# Mutational analysis of a nanobody designed against a FliG C-terminal domain-containing protein

The target was a protein from Undibacterium annotated as containing a C-terminal domain of the flagellar motor switch protein FliG; the sequence used may represent just one domain. The binder was a nanobody (VHH), and both chains are numbered sequentially rather than by an antibody scheme.

Target sequence: MTEIVIDTGAKPVQDTSNLIDIGPFFDRFGAAKMAVLMSTDPVVQAILRDVQVRKWIDLSRQDVADSLTYITTKVPALTPEIVANVIHLPVEESENMALKKLYFS

Starting nanobody: QVQLQESGGGSVQAGGSLRLSCVASGSDFEIPYMDWYRQAPGKQRELVAGITVFGRPEYGDFVKGRFTISRDNAKNTVYLQMDSLKPEDTAVYYCAASSSFFGRGPPDYWGHGTQVTVSS

Backbone model:
Amino acid sequence: MTEIVIDTGAKPVQDTSNLIDIGPFFDRFGAAKMAVLMSTDPVVQAILRDVQVRKWIDLSRQDVADSLTYITTKVPALTPEIVANVIHLPVEESENMALKKLYFS
Amino acid sequence: QVQLQESGGGSVQAGGSLRLSCVASGSDFEIPYMDWYRQAPGKQRELVAGITVFGRPEYGDFVKGRFTISRDNAKNTVYLQMDSLKPEDTAVYYCAASSSFFGRGPPDYWGHGTQVTVSS
Repeated sequence: MTEIVIDTGAKPVQDTSNLIDIGPFFDRFGAAKMAVLMSTDPVVQAILRDVQVRKWIDLSRQDVADSLTYITTKVPALTPEIVANVIHLPVEESENMALKKLYFS
Repeated sequence: QVQLQESGGGSVQAGGSLRLSCVASGSDFEIPYMDWYRQAPGKQRELVAGITVFGRPEYGDFVKGRFTISRDNAKNTVYLQMDSLKPEDTAVYYCAASSSFFGRGPPDYWGHGTQVTVSS
């Protein structure tokens, strides 16, 4: 839903339903998490380091999906099915509680 | 310290083609976003095309299928194939790079630019 047109200078309330905290994001890898973390591929490592400096991950973004897809090509344990679950499973309250409290309260 | 060097600019007649190249040096890793911008005299710099390290392209609306961006990650090089050139494509074309995997943001690095001139 878009708040259309009333240019009062007010911003719409930001939808946090696709935002996930960093720890829970990594936990969504499940059994593949250690294999991903231990990858020797330099691009995988750079992606993971950039994730770790973010305040949250927006699971709706294409660049998140592209990064995860790349990791599947280097880390066989991270399957396309696991990636689909990482991206598309609804974010649980326990998975975004910190970012909601810190930035959206 | 990333340095970007463009090449391939020049003069062509309307309807012609040019291929621009940009080589990135000084990077220890593959650059997440490599882009082409252009600036015509008296106009603001505008995005022409961009491509991620994963090969996903993005184009400015004015391109309308006439340009194709590609990259060779092993060479840290991005290319812009420009076909069906029009006089309004006359501009300085700048290579640009961003070091973030998540969100392009403003480019962190810029090349010196290469002139493209399209005669009617």

The site on the target comprised P42, V43, A46, I47, D50, V51, Q62, D63, V64, D66, S67 and Y70 in helices, together with R54 and R61 in loops. Each step made one mutation in the nanobody and was compared with the best design so far. Every structure and binding outcome described here was computed, not measured.

## 1. F101E

Binder F101, in CDR3, lay against target V43, A46, I47 and D50, with a backbone hydrogen bond to D50. When F101E was tried, predicted binding dropped sharply. No reliable binding arrangement emerged, probably because glutamate brought a negative charge onto a largely nonpolar patch beside an aspartate.

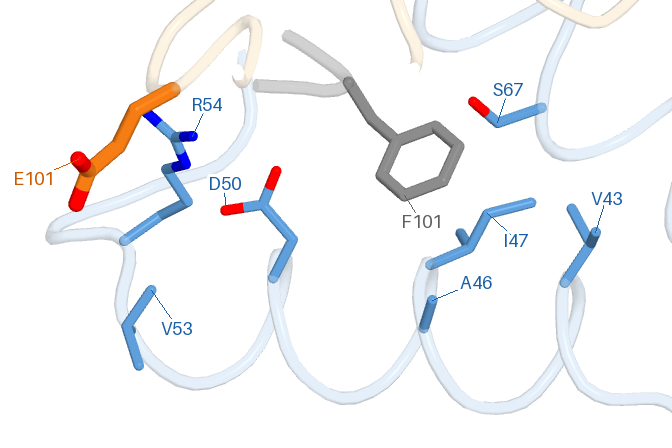
F101E overlaid on the earlier design's pose near target V43, A46, I47 and D50, with the old side chain gray, the new one orange and target residues blue. Throughout, dashed lines are the polar contacts of just the one model drawn; the text follows the consensus of the predictions, so the two can differ.

## 2. D108E

Binder D108, in CDR3, had no persistent contact with the target. For binding, D108E was predicted to be neutral. Glutamate also stayed clear of the interface, so lengthening the side chain while keeping its charge presumably mattered little.

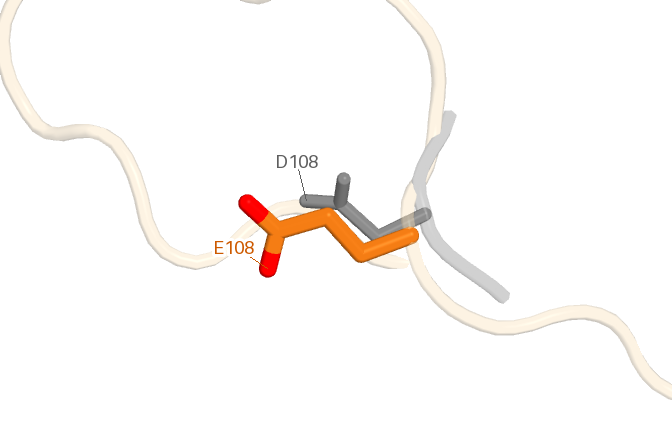
D108E, with no target residue close enough to be drawn.

## 3. E30V

Binder E30, in CDR1, only grazed target V43. The E30V variant, modelled in complex with the target, appeared to be a stronger binder and was carried forward. Valine settled against target V43 and A46, whose small hydrocarbon side chains probably suited it better than they had a carboxylate.

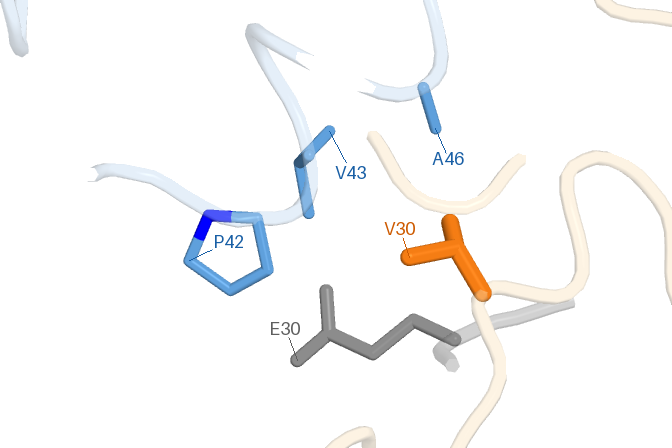
E30V beside target P42, V43 and A46.

## 4. R56S

Binder R56, in CDR2, rested on target Q62 and D66 and formed a salt bridge with D66. With R56S, binding fell in the model. Serine retained only a marginal contact with D66; it lacked the charge for a salt bridge and was probably too short to cover this surface.

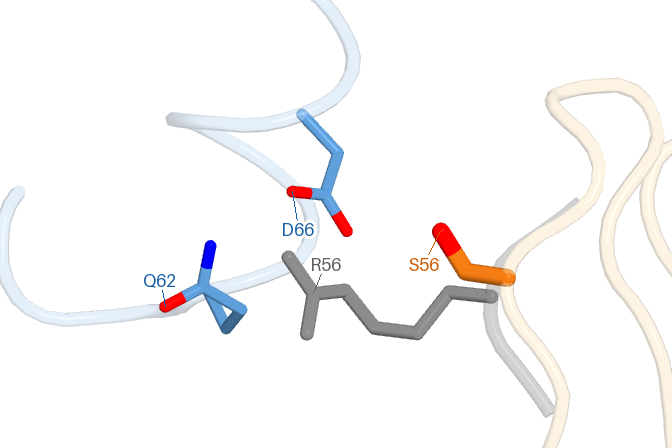
R56S near target Q62 and D66.

## 5. S100F

Binder S100, in CDR3, had formed a hydrogen bond with target R54 in the starting complex. S100F was predicted to be highly detrimental to binding. The ring scarcely reached target D50, and binder V30 lost its contact with target V43. Phenylalanine offered no hydroxyl, and its bulk may have shifted the nanobody on the site.

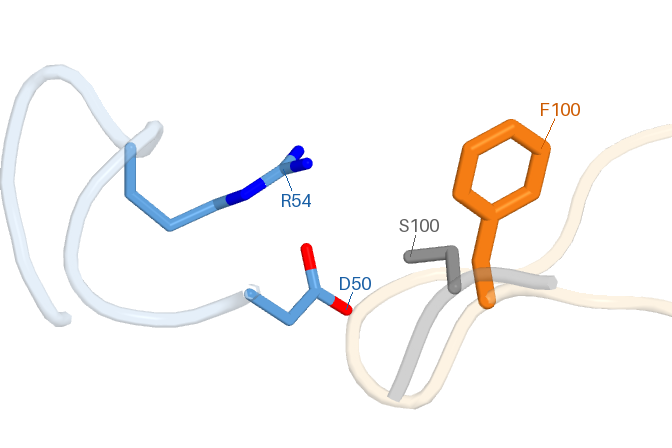
S100F near target D50 and R54.

## 6. G105S

Binder G105, further along CDR3, made no lasting contact with the target. In the modelled complex, the G105S variant seemed no different as a binder. Serine likewise formed no stable contact, suggesting that the loop accommodated a small side chain here without gaining from it.

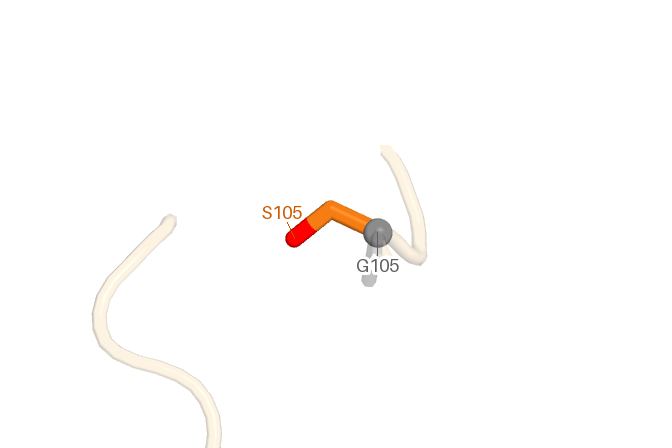
G105S, with no target residue within drawing range.

## 7. Y33R

Binder Y33, in CDR1, brushed target D63. When Y33R was tried, predicted binding rose, and the mutation joined E30V in the best design so far. Arginine made no consistent contact with the target, so the contacts did not explain the gain. Longer-range attraction to acidic target residues such as D63 was one possibility.

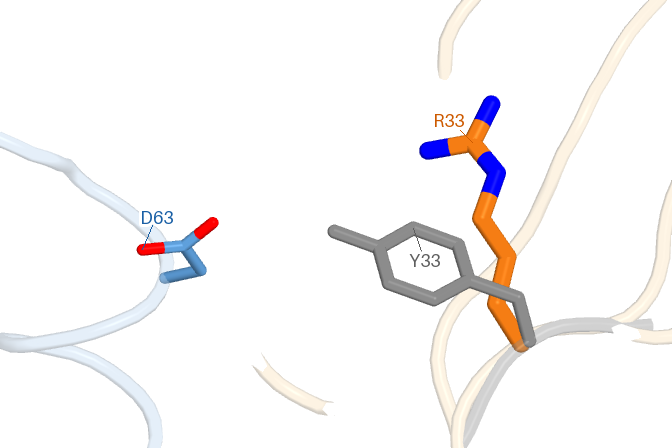
Y33R near target D63.

## 8. R56T

Binder R56 still lay along target Q62 and D66, pairing its charge with the latter. For binding, R56T was computed to be detrimental. Like serine, threonine only skimmed D66, and its extra methyl group apparently did not make up for the lost reach.

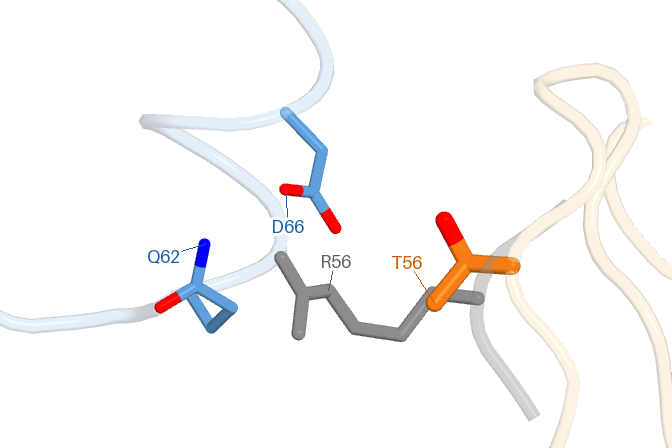
R56T beside target Q62 and D66.

## 9. F102S

Binder F102, in CDR3, sat among target D50, V51, R54, D63, V64 and S67. The modelled F102S variant appeared to be a much weaker binder. It could not be placed on the target with confidence. Removing the ring probably vacated a pocket formed by the valines and the aliphatic parts of their polar neighbours.

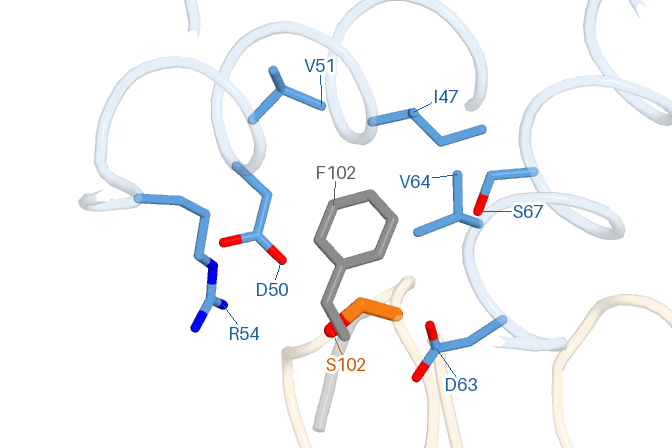
F102S superimposed on the earlier design's pose, among target D50, V51, R54, D63, V64 and S67.

## 10. F54W

In the starting complex, binder F54 in CDR2 contacted target V43, I47, D66, S67 and Y70. With F54W, predicted binding declined. Tryptophan reached the same residues, but contacts elsewhere disappeared: binder V30 with target A46, binder F101 with target V43, and binder F102 with target R54. The larger ring may have nudged the other loops out of place.

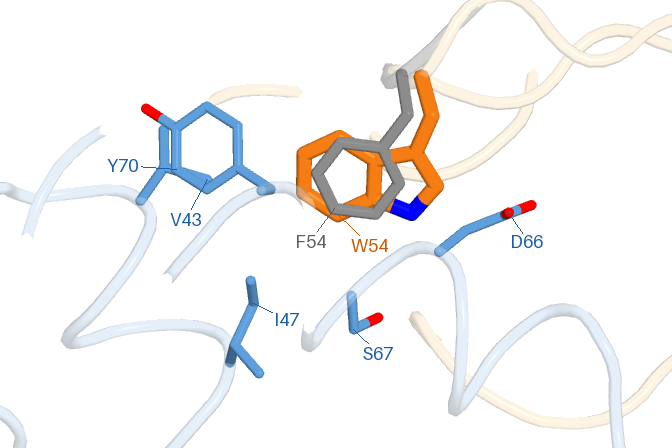
F54W against target V43, I47, D66, S67 and Y70.

## 11. F102Y

Binder F102 occupied the pocket lined by target V51, V64 and their polar neighbours. F102Y was predicted to be severely detrimental to binding, and no dependable complex was obtained. Tyrosine adds only a hydroxyl, which suggested that the pocket lacked either room or a suitable partner for that group.

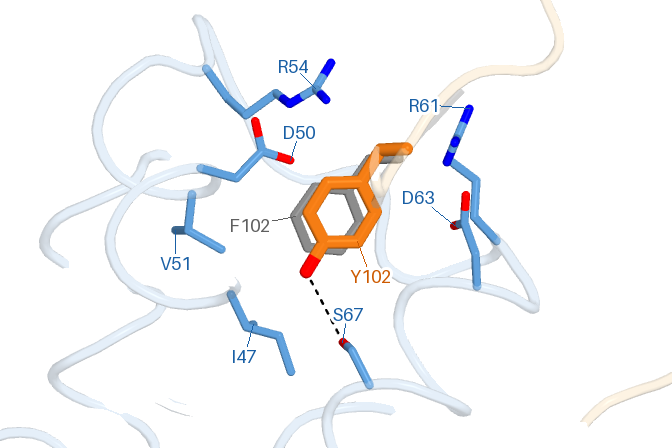
F102Y near target D50, V51, R54, D63 and S67.

## 12. F102T

The ring of binder F102 lay between target D50, V51 and R54 on one hand and D63, V64 and S67 on the other. The F102T variant, modelled with the target, seemed a far weaker binder. Its position on the target was uncertain. Small, branched and polar, threonine presumably filled the space little better than serine.

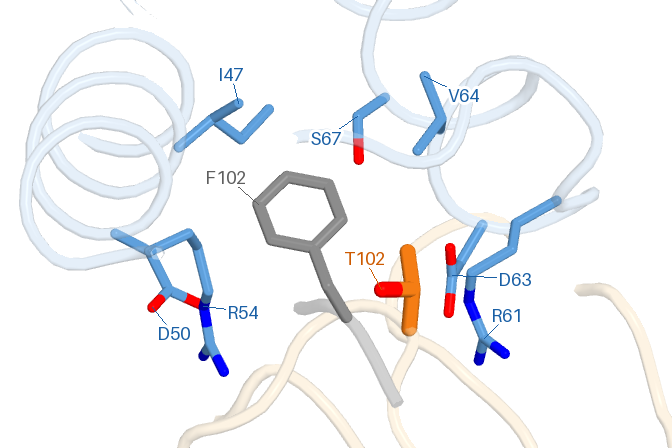
F102T laid onto the earlier design's pose, near target D50, R54, D63, V64 and S67.

## 13. F102W

Binder F102 contacted the same pocket, including target D50, without forming hydrogen bonds. When F102W was tried, binding fell steeply in the model. Tryptophan kept most of the original contacts, exchanged target D50 for I57, and formed hydrogen bonds with target R54, D63 and S67, the first two involving backbone atoms. Binder V30, however, lost target A46. The indole was probably too large to fit without distorting the interface, a cost the new bonds did not offset.

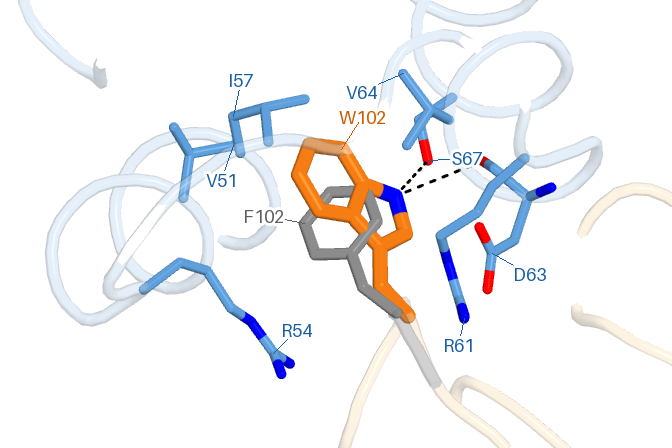
F102W among target V51, R54, I57, D63, V64 and S67.

## 14. R56L

Binder R56 supplied both packing against target Q62 and D66 and the salt bridge to D66. For binding, R56L was predicted to be roughly neutral, and arginine was retained. Leucine lay against D66, while binder V53 gained a contact with target V43. The salt bridge therefore seemed replaceable, provided the side chain was large enough to pack, as serine and threonine were not. The added contact may also have compensated.

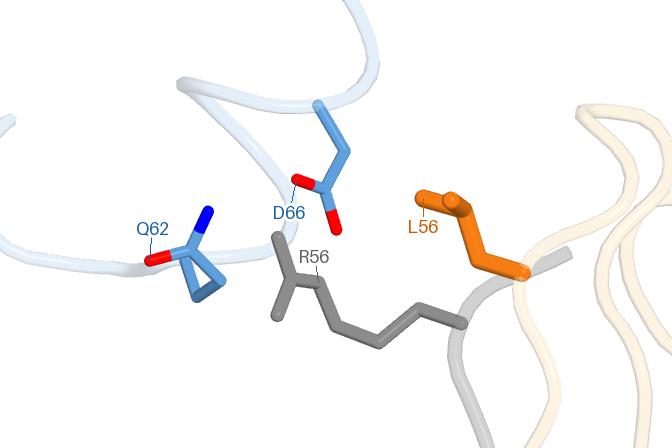
R56L near target Q62 and D66.

## 15. F101M

Binder F101 covered target V43, A46, I47 and D50. In the modelled complex, the F101M variant appeared to be a weaker binder. Methionine kept only A46, and the backbone hydrogen bond to D50 vanished. Although binder V53 gained target V43, binder V30 lost target A46 and binder F102 lost target V51 and R54. A flexible nonpolar chain apparently could not support the loop as the flat ring had.

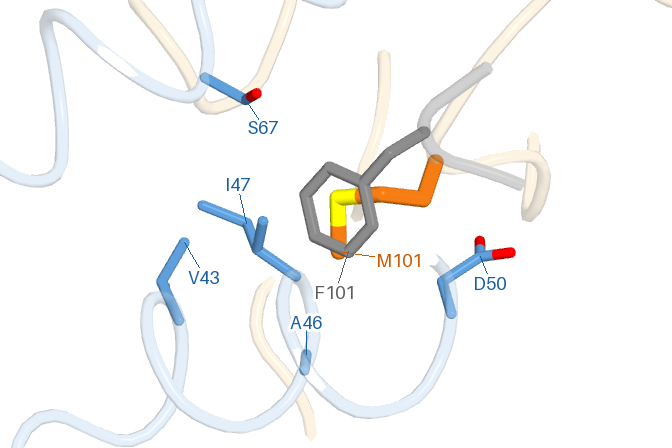
F101M beside target V43, A46, I47 and D50.

## 16. V53I

Binder V53, in CDR2, had no stable target contact in the best design so far. With V53I, predicted binding rose, and the mutation was kept alongside E30V and Y33R. Isoleucine rested against target V43. Its additional carbon probably closed a small gap while preserving the branched, hydrophobic character of valine.

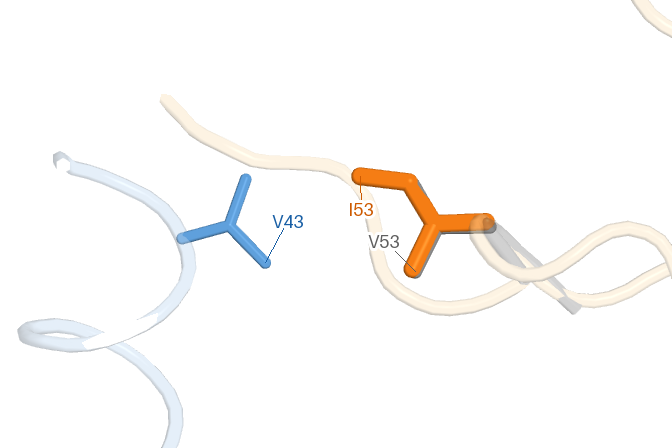
V53I next to target V43.

## 17. V30T

Binder V30, introduced in step 3, lay against target V43 and A46. V30T was computed to be detrimental to binding. Threonine held neither contact, and binder F102 lost target R54. Since threonine and valine are nearly the same shape, the likely cause was a hydroxyl facing nonpolar surface.

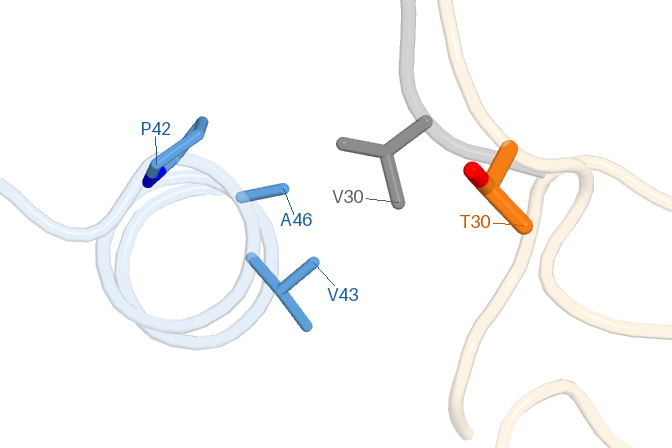
V30T near target P42, V43 and A46.

## 18. F101I

Binder F101 spanned target V43, A46 and I47 and met D50 through both packing and a backbone hydrogen bond. The modelled F101I variant seemed a much weaker binder. Isoleucine kept only A46 and I47, while binder V30 lost target V43 and binder F102 lost target R54. Together with the methionine result, this suggested that hydrophobicity was insufficient without the breadth of the ring.

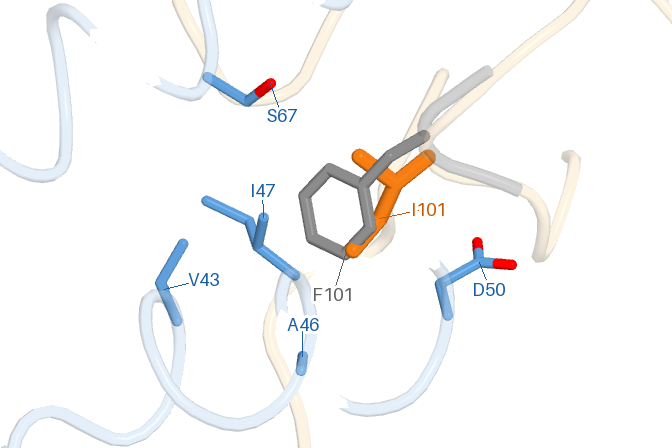
F101I against target V43, A46, I47 and D50.

## 19. V30D

Binder V30 made nonpolar contacts with target V43 and A46. When V30D was tried, predicted binding dropped. Aspartate formed no lasting contact with the target. As with threonine and the original glutamate, a polar side chain appeared poorly matched to this patch.

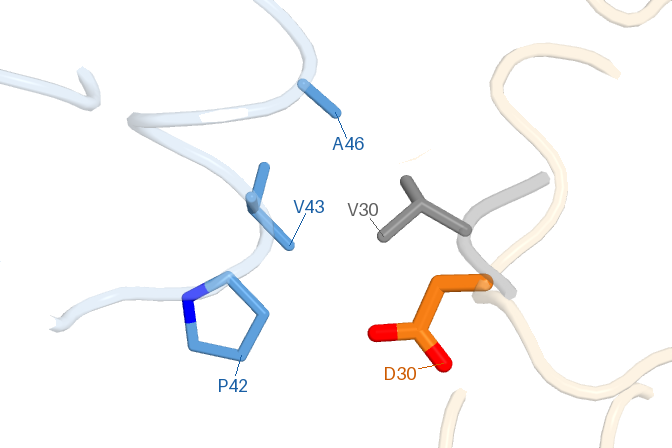
V30D beside target P42, V43 and A46.

## The final design and what the target prefers

The best design overall carried E30V + Y33R + V53I. It was predicted to bind far better than the starting nanobody, with a confidently modelled interface.

Final nanobody: QVQLQESGGGSVQAGGSLRLSCVASGSDFVIPRMDWYRQAPGKQRELVAGITIFGRPEYGDFVKGRFTISRDNAKNTVYLQMDSLKPEDTAVYYCAASSSFFGRGPPDYWGHGTQVTVSS

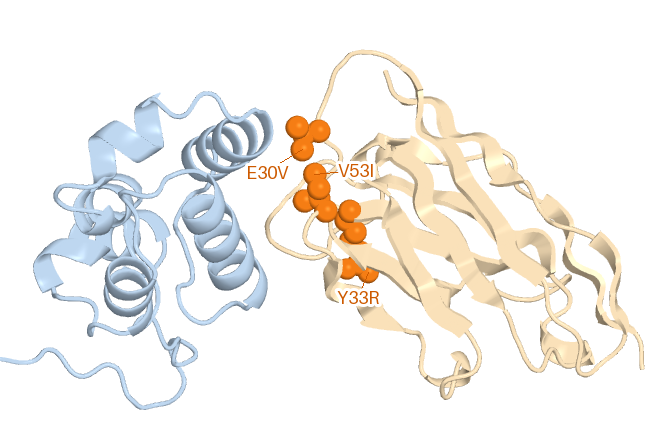
The whole final complex, with the target pale blue, the binder pale orange and the side chains that differ from the start as orange spheres.

The predictions favored an interface built on three binder phenylalanines. F102 filled the pocket around target V51 and V64, where both smaller polar residues and larger aromatics were very costly. F101 covered target V43, A46, I47 and D50, and neither aliphatic nor acidic substitutes matched it. F54 lay against target I47, D66, S67 and Y70 in the final complex and was preferred to tryptophan. Backbone hydrogen bonds from binder F101 to target D50 and from binder G103 to target D63 accompanied this packing.

Around that core, the models favored branched hydrophobic side chains facing target V43: valine at binder position 30 and isoleucine at 53. Position 56 called for enough length to pack on target D66, which arginine or leucine supplied. Arginine was preferred to tyrosine at 33 for reasons the contacts left open, and serine to phenylalanine at 100, although its hydrogen bond was not seen in the final complex. Conservative changes at 105 and 108 made little difference. For predicted binding, the changes to avoid were replacing the phenylalanines, adding bulk at 100, placing a short polar residue at 56, and turning polar or acidic groups toward target V43 and A46.